# Mutating a nanobody against a HemS/ChuX domain protein

The target was the haemin-degrading HemS/ChuX domain-containing protein from Kushneria marisflavi.

Target sequence: MSHHRLRRVEANRAVAGHFSTALPRERFVMALAGACRRTQPTRASLIHAGGAHHHRARFKHFHQGRCNALRLESDHLTLSLDSSALHEVWQVVRPGPDGLATSLEAFDASGEMMLALDLAERG

Starting nanobody, numbered sequentially along the chain: EVQLVESGGGLVQAGGSLRLFCAASGFTSDDYIGAWLRQAPGKRREWVALISAGGRTRYADSVKDRFTISRDNAKNTVSLQMNSLKPEDTAIYFCARIFPGEGELWGQGTQVTVSS

Co-folded model of the target and the binder:
Amino acid sequence: MSHHRLRRVEANRAVAGHFSTALPRERFVMALAGACRRTQPTRASLIHAGGAHHHRARFKHFHQGRCNALRLESDHLTLSLDSSALHEVWQVVRPGPDGLATSLEAFDASGEMMLALDLAERG
Amino acid sequence: EVQLVESGGGLVQAGGSLRLFCAASGFTSDDYIGAWLRQAPGKRREWVALISAGGRTRYADSVKDRFTISRDNAKNTVSLQMNSLKPEDTAIYFCARIFPGEGELWGQGTQVTVSS
């Protein structure tokens, strides 16, 4: 009650040009496609005020379907997004389990996270 | 083919100071987040310090008030001043640059050993 927490998109805006950077929306679609070319698993997350979902999978297929559907598939997991809802994309650098984590975070027009995707590290 | 090269590592007695430098081998944009990380033997790589293009800094709690990250865009370097060194600071130190929307560069590391 005594604290009002910023939504994640508001936190990204507050540090714009420092540790978060707004990118063109097309960059998120490119990152989804790029995840399928990785030899290592990719972490995909949904983070909201009440909790978080984290999935780590080797994604094998990326589909751009009709009606703005984007699908990213592994052996055990399908992630589906409506590309027409995609409003803001941010590249965010933060501490992570292996030192630093760099991710792309996609948000809808209401500022709610659609998906976060960790970018590949070198090699 | 720009690479990052760390320098300034070595052996130092506890309580001493050391300054690390990270230089790019060629031209890079100044629009990057600079970072130092370290990895002690048998441990996971951990974050040490960050500096944004605008000069805003962050530090890991274990090094706060002892280490200072800085950047010199004219010399295309990022530095880490390490004061009041402790044996637990012994590690390989790596620098990195994250270029928003373009990618990342990582150095190969420089050894810092703090003797008691």

Every structure and binding outcome here came from computation rather than experiment.

## Trial 1: L50S

Grafting L50S onto the starting design loosened its predicted grip on the target. L50, in the binder's CDR2, had rested against target F19 and L100, and with serine there the complex could not be modelled reliably. Serine is small and polar, so it probably left those two hydrophobic side chains without a partner.

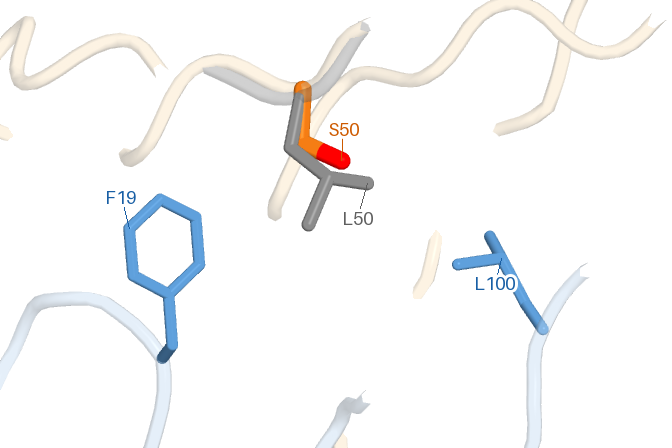
L50S laid onto the earlier pose, with the old side chain in gray, the new one in orange, and target F19 and L100 in blue. Only one of the repeated predictions is pictured each time, with dashes for its possible hydrogen bonds; only those that persist from model to model count as bonds in the text.

## Trial 2: E104D

Against the target, the E104D variant was predicted to perform worse than the running best, still the starting design. The glutamate in CDR3 had hydrogen-bonded to target T102, whereas the variant found no convincing placement. Aspartate keeps the charge but is one carbon shorter, which suggested that reach mattered here.

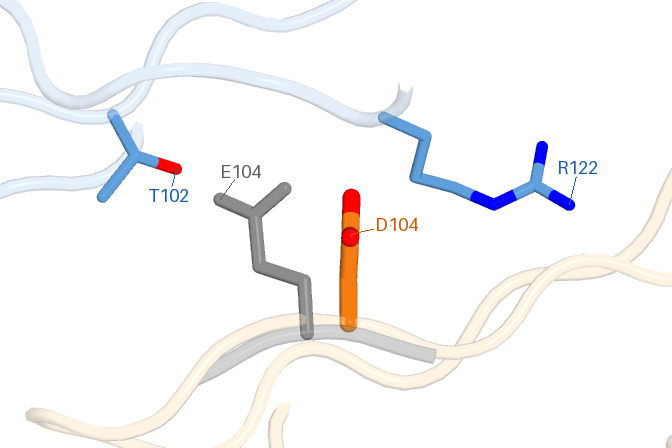
E104D beside target T102 and R122.

## Trial 3: L50A

As a variant of the running best, L50A was a weaker predicted binder. Leucine's packing against target F19 and L100 again gave way to an uncertain complex. Because alanine is nonpolar, serine's polarity was unlikely to be the whole story: both mutations removed bulk that this patch apparently needed.

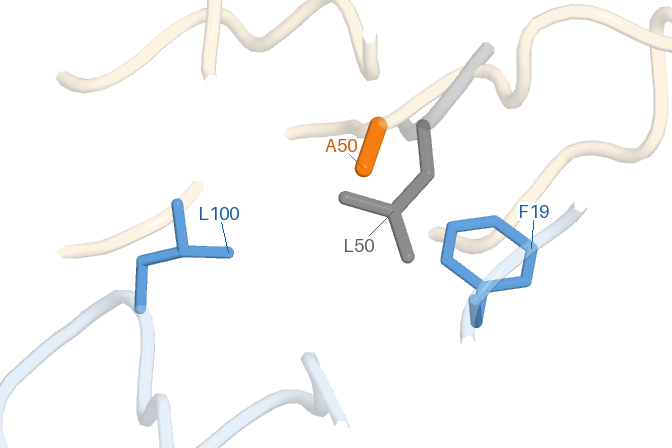
L50A with target F19 and L100.

## Trial 4: G101H

As a result of G101H, predicted affinity was lost. The backbone of this CDR3 glycine had hydrogen-bonded to target R27 and Q91, and the histidine variant could not be positioned with confidence. Glycine allows a close approach and unusual backbone angles, either of which a side chain might have prevented.

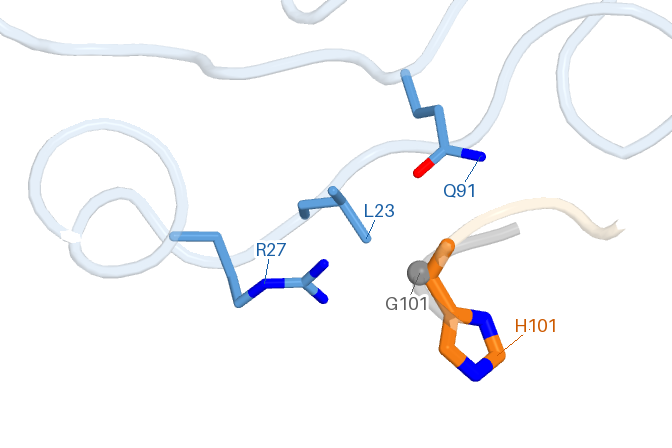
G101H near target L23, R27 and Q91.

## Trial 5: I98W

I98W probably impaired binding, according to the prediction. The binder's I98, in CDR3, had sat against V93 on a target strand. No dependable binding arrangement emerged with tryptophan, whose large double ring may have overfilled a space suited to isoleucine.

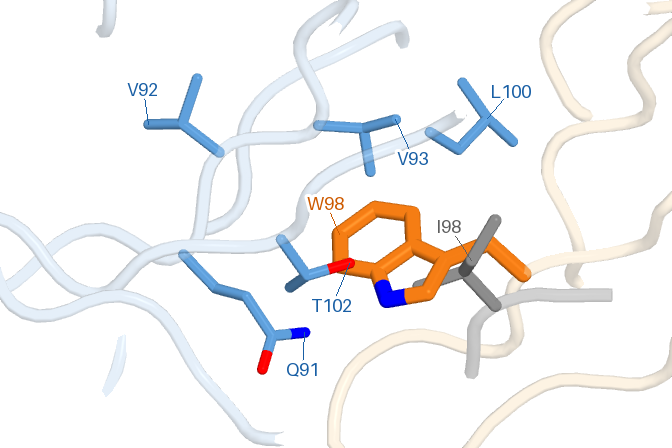
I98W among target Q91, V93, L100 and T102.

## Trial 6: A35W

Introducing A35W into the running best weakened its modelled hold. The CDR1 alanine had only grazed target L100, and the tryptophan variant had no well-defined docking position. A light contact need not mean spare room, and the ring may simply have been too large. The starting design remained the running best.

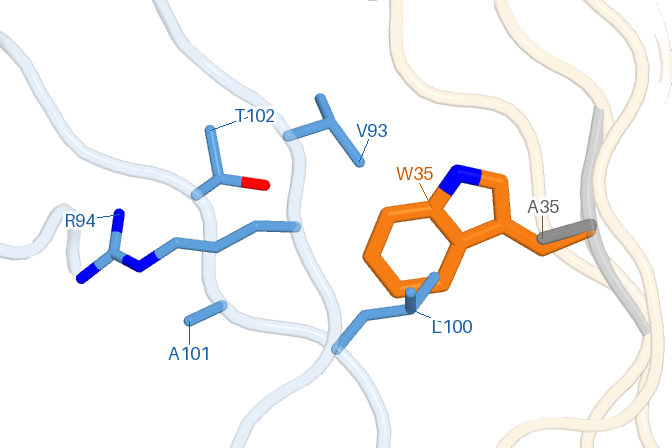
A35W laid onto the earlier pose, near target V93, L100 and T102.

## Trial 7: R56Y

Against the target, the R56Y variant was predicted to perform better than the running best. The CDR2 arginine had contacted target H18 and F19, while tyrosine leaned on H18 alone. Elsewhere, binder R45 gained a salt bridge to target E121, and binder S52 lost its hydrogen bond to H18.

An aromatic ring may have suited the target's histidine better than a flexible, charged chain did, although the new salt bridge could also have contributed. R56Y was carried forward.

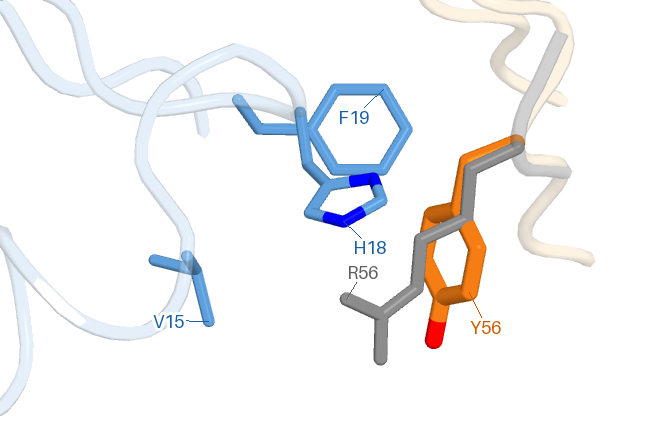
R56Y beside target V15, H18 and F19.

## Trial 8: I98P

As a variant of the new running best, I98P was a far weaker predicted binder. Isoleucine had covered target V93, but proline left the complex unresolved. Proline restricts the backbone and lacks an amide hydrogen, so it may have distorted the base of CDR3. Neither it nor tryptophan appeared to reproduce isoleucine's fit.

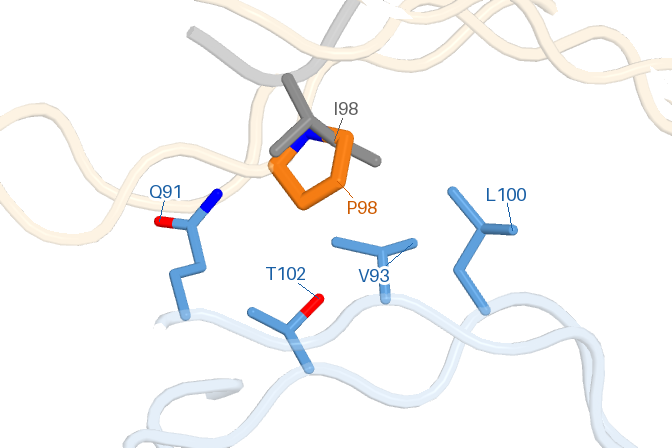
I98P with target Q91, V93, L100 and T102.

## Trial 9: E102V

With E102V, predicted affinity was neither appreciably gained nor lost. The binder's E102, in CDR3, had only brushed target R27, and valine made no consistent contact. Exchanging a charge for a hydrophobic group seemed to matter little at a position so lightly engaged in this design. The glutamate stayed.

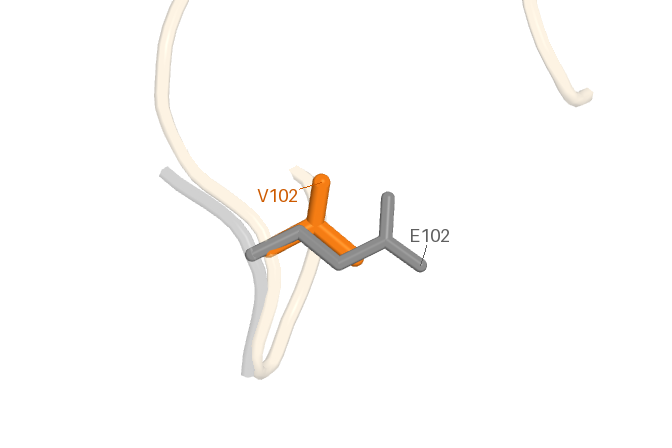
E102V, with no target residue close enough to draw.

## Trial 10: F99L

F99L probably made little difference to computed binding. Phenylalanine at this CDR3 position had scarcely reached target Q91, whereas leucine's backbone hydrogen-bonded to it. Binder I98 and E104 gained contacts with target T102, and binder E102 formed a salt bridge with target R122, while binder P100 left target T21. The added contacts did not translate into a better prediction, and the mutation was not kept.

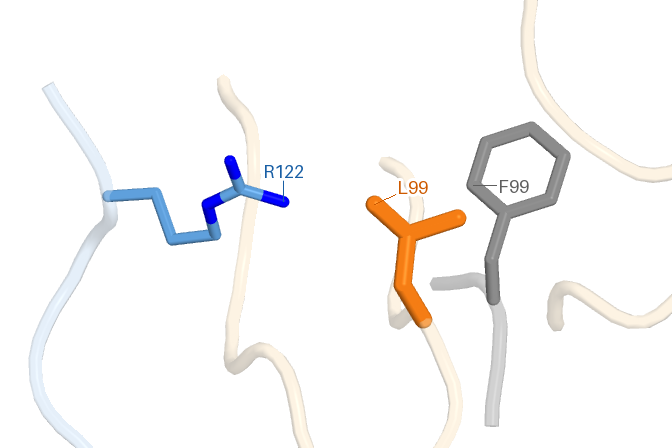
F99L near target R122.

## Trial 11: I33L

Grafting I33L onto the running best loosened its predicted grip. Both side chains at this CDR1 position lay against target F19 and V93, but binder S52 lost its contact with F19. Leucine has the same size as isoleucine and branches one carbon farther out, so shape may have mattered as well as hydrophobicity.

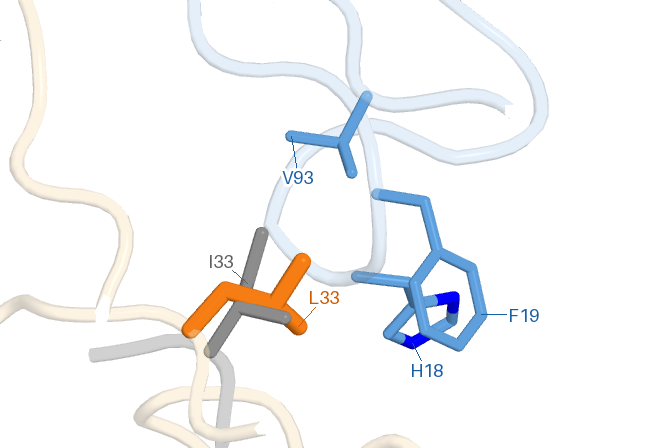
I33L with target H18, F19 and V93.

## Trial 12: I33W

The I33W variant was predicted to perform far worse against the target than the running best. Where isoleucine had nestled against target F19 and V93, tryptophan yielded no trustworthy complex. A site sensitive even to leucine probably could not accommodate a much larger, rigid ring.

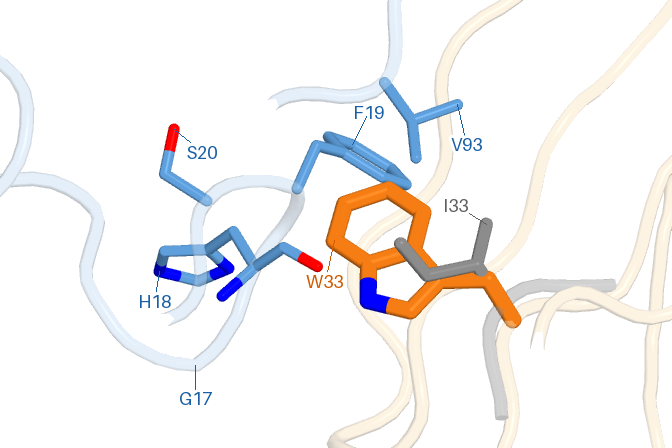
I33W laid onto the earlier pose, near target H18, F19 and V93.

## Trial 13: G101N

As a variant of the running best, G101N was a much weaker binder in the model. Glycine's backbone had bonded to target R27 and Q91, but with asparagine the nanobody's placement became uncertain. Asparagine and histidine can both form hydrogen bonds, yet neither substituted for glycine, suggesting that the loop needed the absence of a side chain.

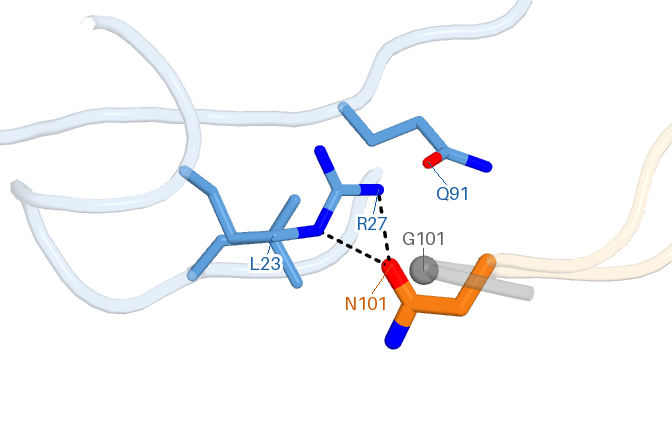
G101N near target L23, R27 and Q91.

## Trial 14: E104Q

As a result of E104Q, predicted affinity was gained. Glutamate had hydrogen-bonded to target T102. Glutamine instead bonded to the backbone of target L100, and its own backbone paired with that of target R122. An amide keeps glutamate's length and can donate a hydrogen bond, which may explain why it helped where the shorter aspartate had not.

The surrounding contacts shifted too. The backbones of binder F99 and E102 gained bonds to target Q91, and that of binder P100 took over from G101 in bonding to target R27. P100 lost contact with target T21, and binder R45 lost its salt bridge to target E121. E104Q joined R56Y in the running best.

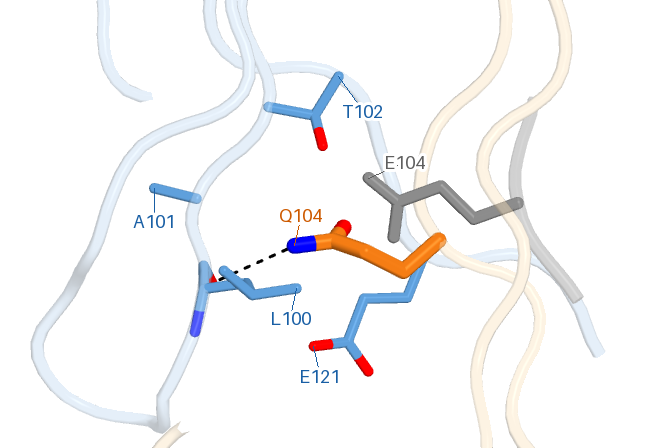
E104Q, with the old binder laid onto the new pose, beside target L100, A101, T102 and E121.

## Trial 15: G103I

G103I probably impaired binding, as modelled. This CDR3 glycine had lightly touched target T102, L119, A120 and R122, while isoleucine held no lasting contact. Binder P100 lost its bond to target R27, and binder E102 lost its packing and salt bridge with R122.

Framework residues R44, R45 and W47 gained contacts, evidently without compensating. The branched side chain may have pushed the loop out of its preferred shape.

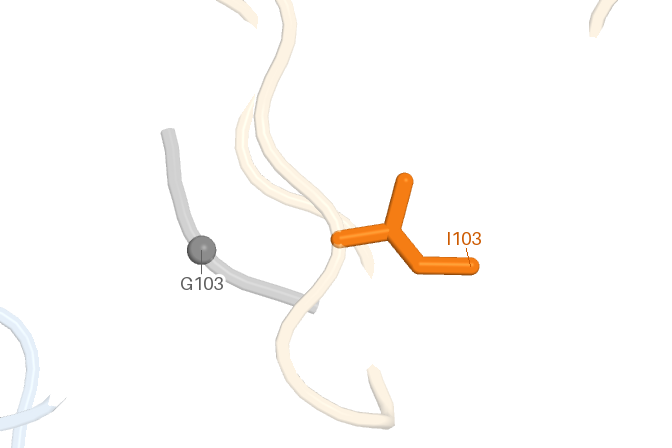
G103I, with the old binder laid onto the new pose and no target residue near enough to draw.

## Trial 16: I33V

Adding I33V to the running best weakened its predicted hold. Valine still met target F19 and V93, so the contacts alone did not explain the result. Being one carbon smaller, it may have filled the space less completely, consistent with the close fit that leucine and tryptophan had suggested.

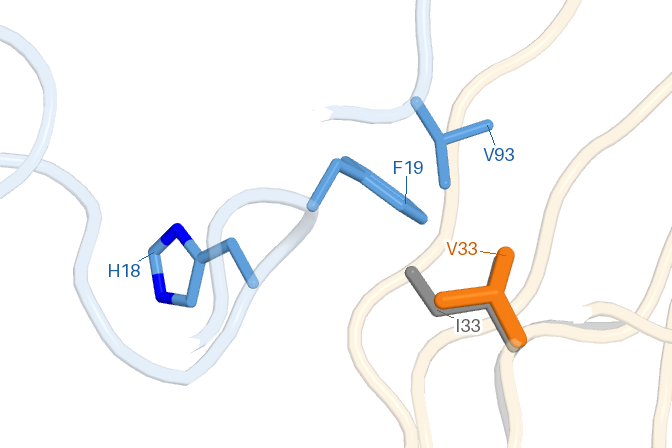
I33V with target H18, F19 and V93.

## Trial 17: F99L

Against the target, F99L, now alongside E104Q, was predicted to perform worse than the running best. This time phenylalanine already had the backbone bond to target Q91, and leucine made only a glancing contact. Binder E102 lost its packing and salt bridge with target R122, binder Q104 lost its backbone bond to that arginine, and binder R45 sat close to it, positive against positive.

A previously neutral mutation had become costly, perhaps because the rearranged CDR3 relied on phenylalanine for support.

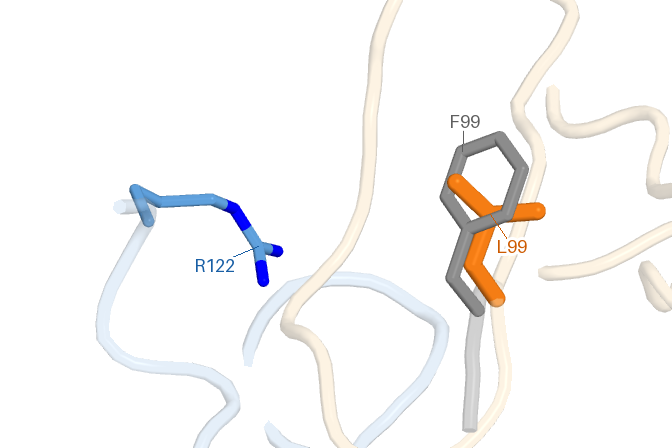
F99L beside target R122.

## Trial 18: E102Y

As a variant of the running best, E102Y was a weaker predicted binder. The glutamate had lain against target R122, formed a salt bridge with it, and bonded through its backbone to target Q91. Tyrosine rested on target R27 instead. Binder L105 also lost contact with R122, although binder Q104 gained contacts with target T102.

Losing the charge pair plausibly hurt. Valine had been tolerated here earlier, but in a design without that salt bridge.

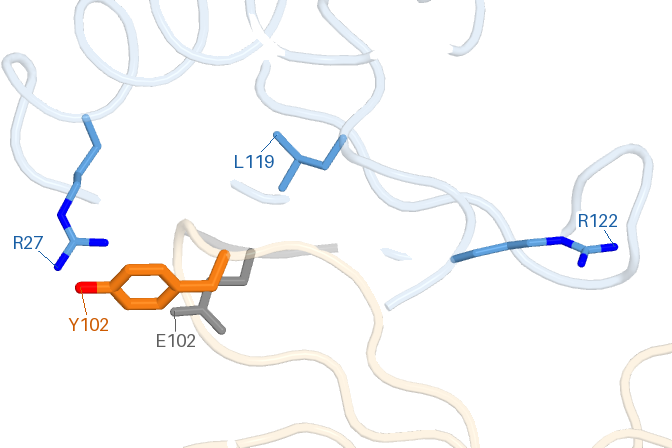
E102Y among target R27, L119 and R122.

## The final design: R56Y/E104Q

The overall best design was R56Y/E104Q. It was predicted to bind far better than the start, and its interface was modelled with moderate confidence.

Final sequence: EVQLVESGGGLVQAGGSLRLFCAASGFTSDDYIGAWLRQAPGKRREWVALISAGGYTRYADSVKDRFTISRDNAKNTVSLQMNSLKPEDTAIYFCARIFPGEGQLWGQGTQVTVSS

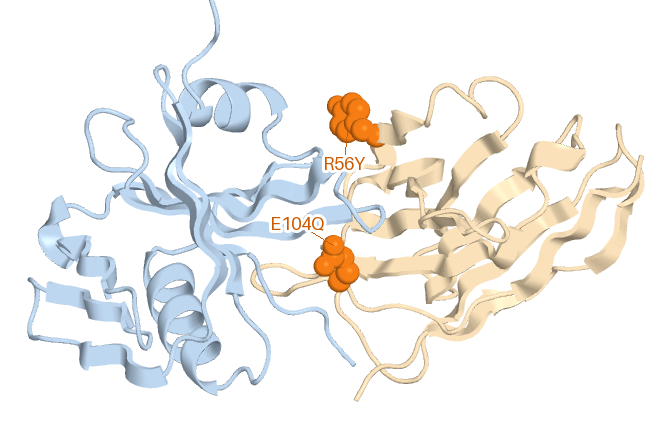
The final complex, with the target in pale blue, the binder in pale orange, and the R56Y/E104Q side chains as orange spheres.

## What the predictions favored

The predictions favored closely fitted hydrophobic side chains over target F19, V93 and L100: isoleucine at binder positions 33 and 98, and leucine at 50. Beside that patch, tyrosine at 56 was preferred to arginine against target H18. Framework residues L37, R44, R45 and W47 contacted the target from P95 to L100, though none was mutated.

Around target R27, Q91 and R122, they favored a CDR3 able to make backbone hydrogen bonds, with glycines at 101 and 103 and glutamine at 104. Once that glutamine was present, they also favored keeping binder F99, and the acidic E102 opposite target R122.

The mutations to avoid were those that shrank binder L50, reshaped I33, shortened position 104, gave either glycine a side chain, or placed tryptophan at 33, 35 or 98 or proline at 98.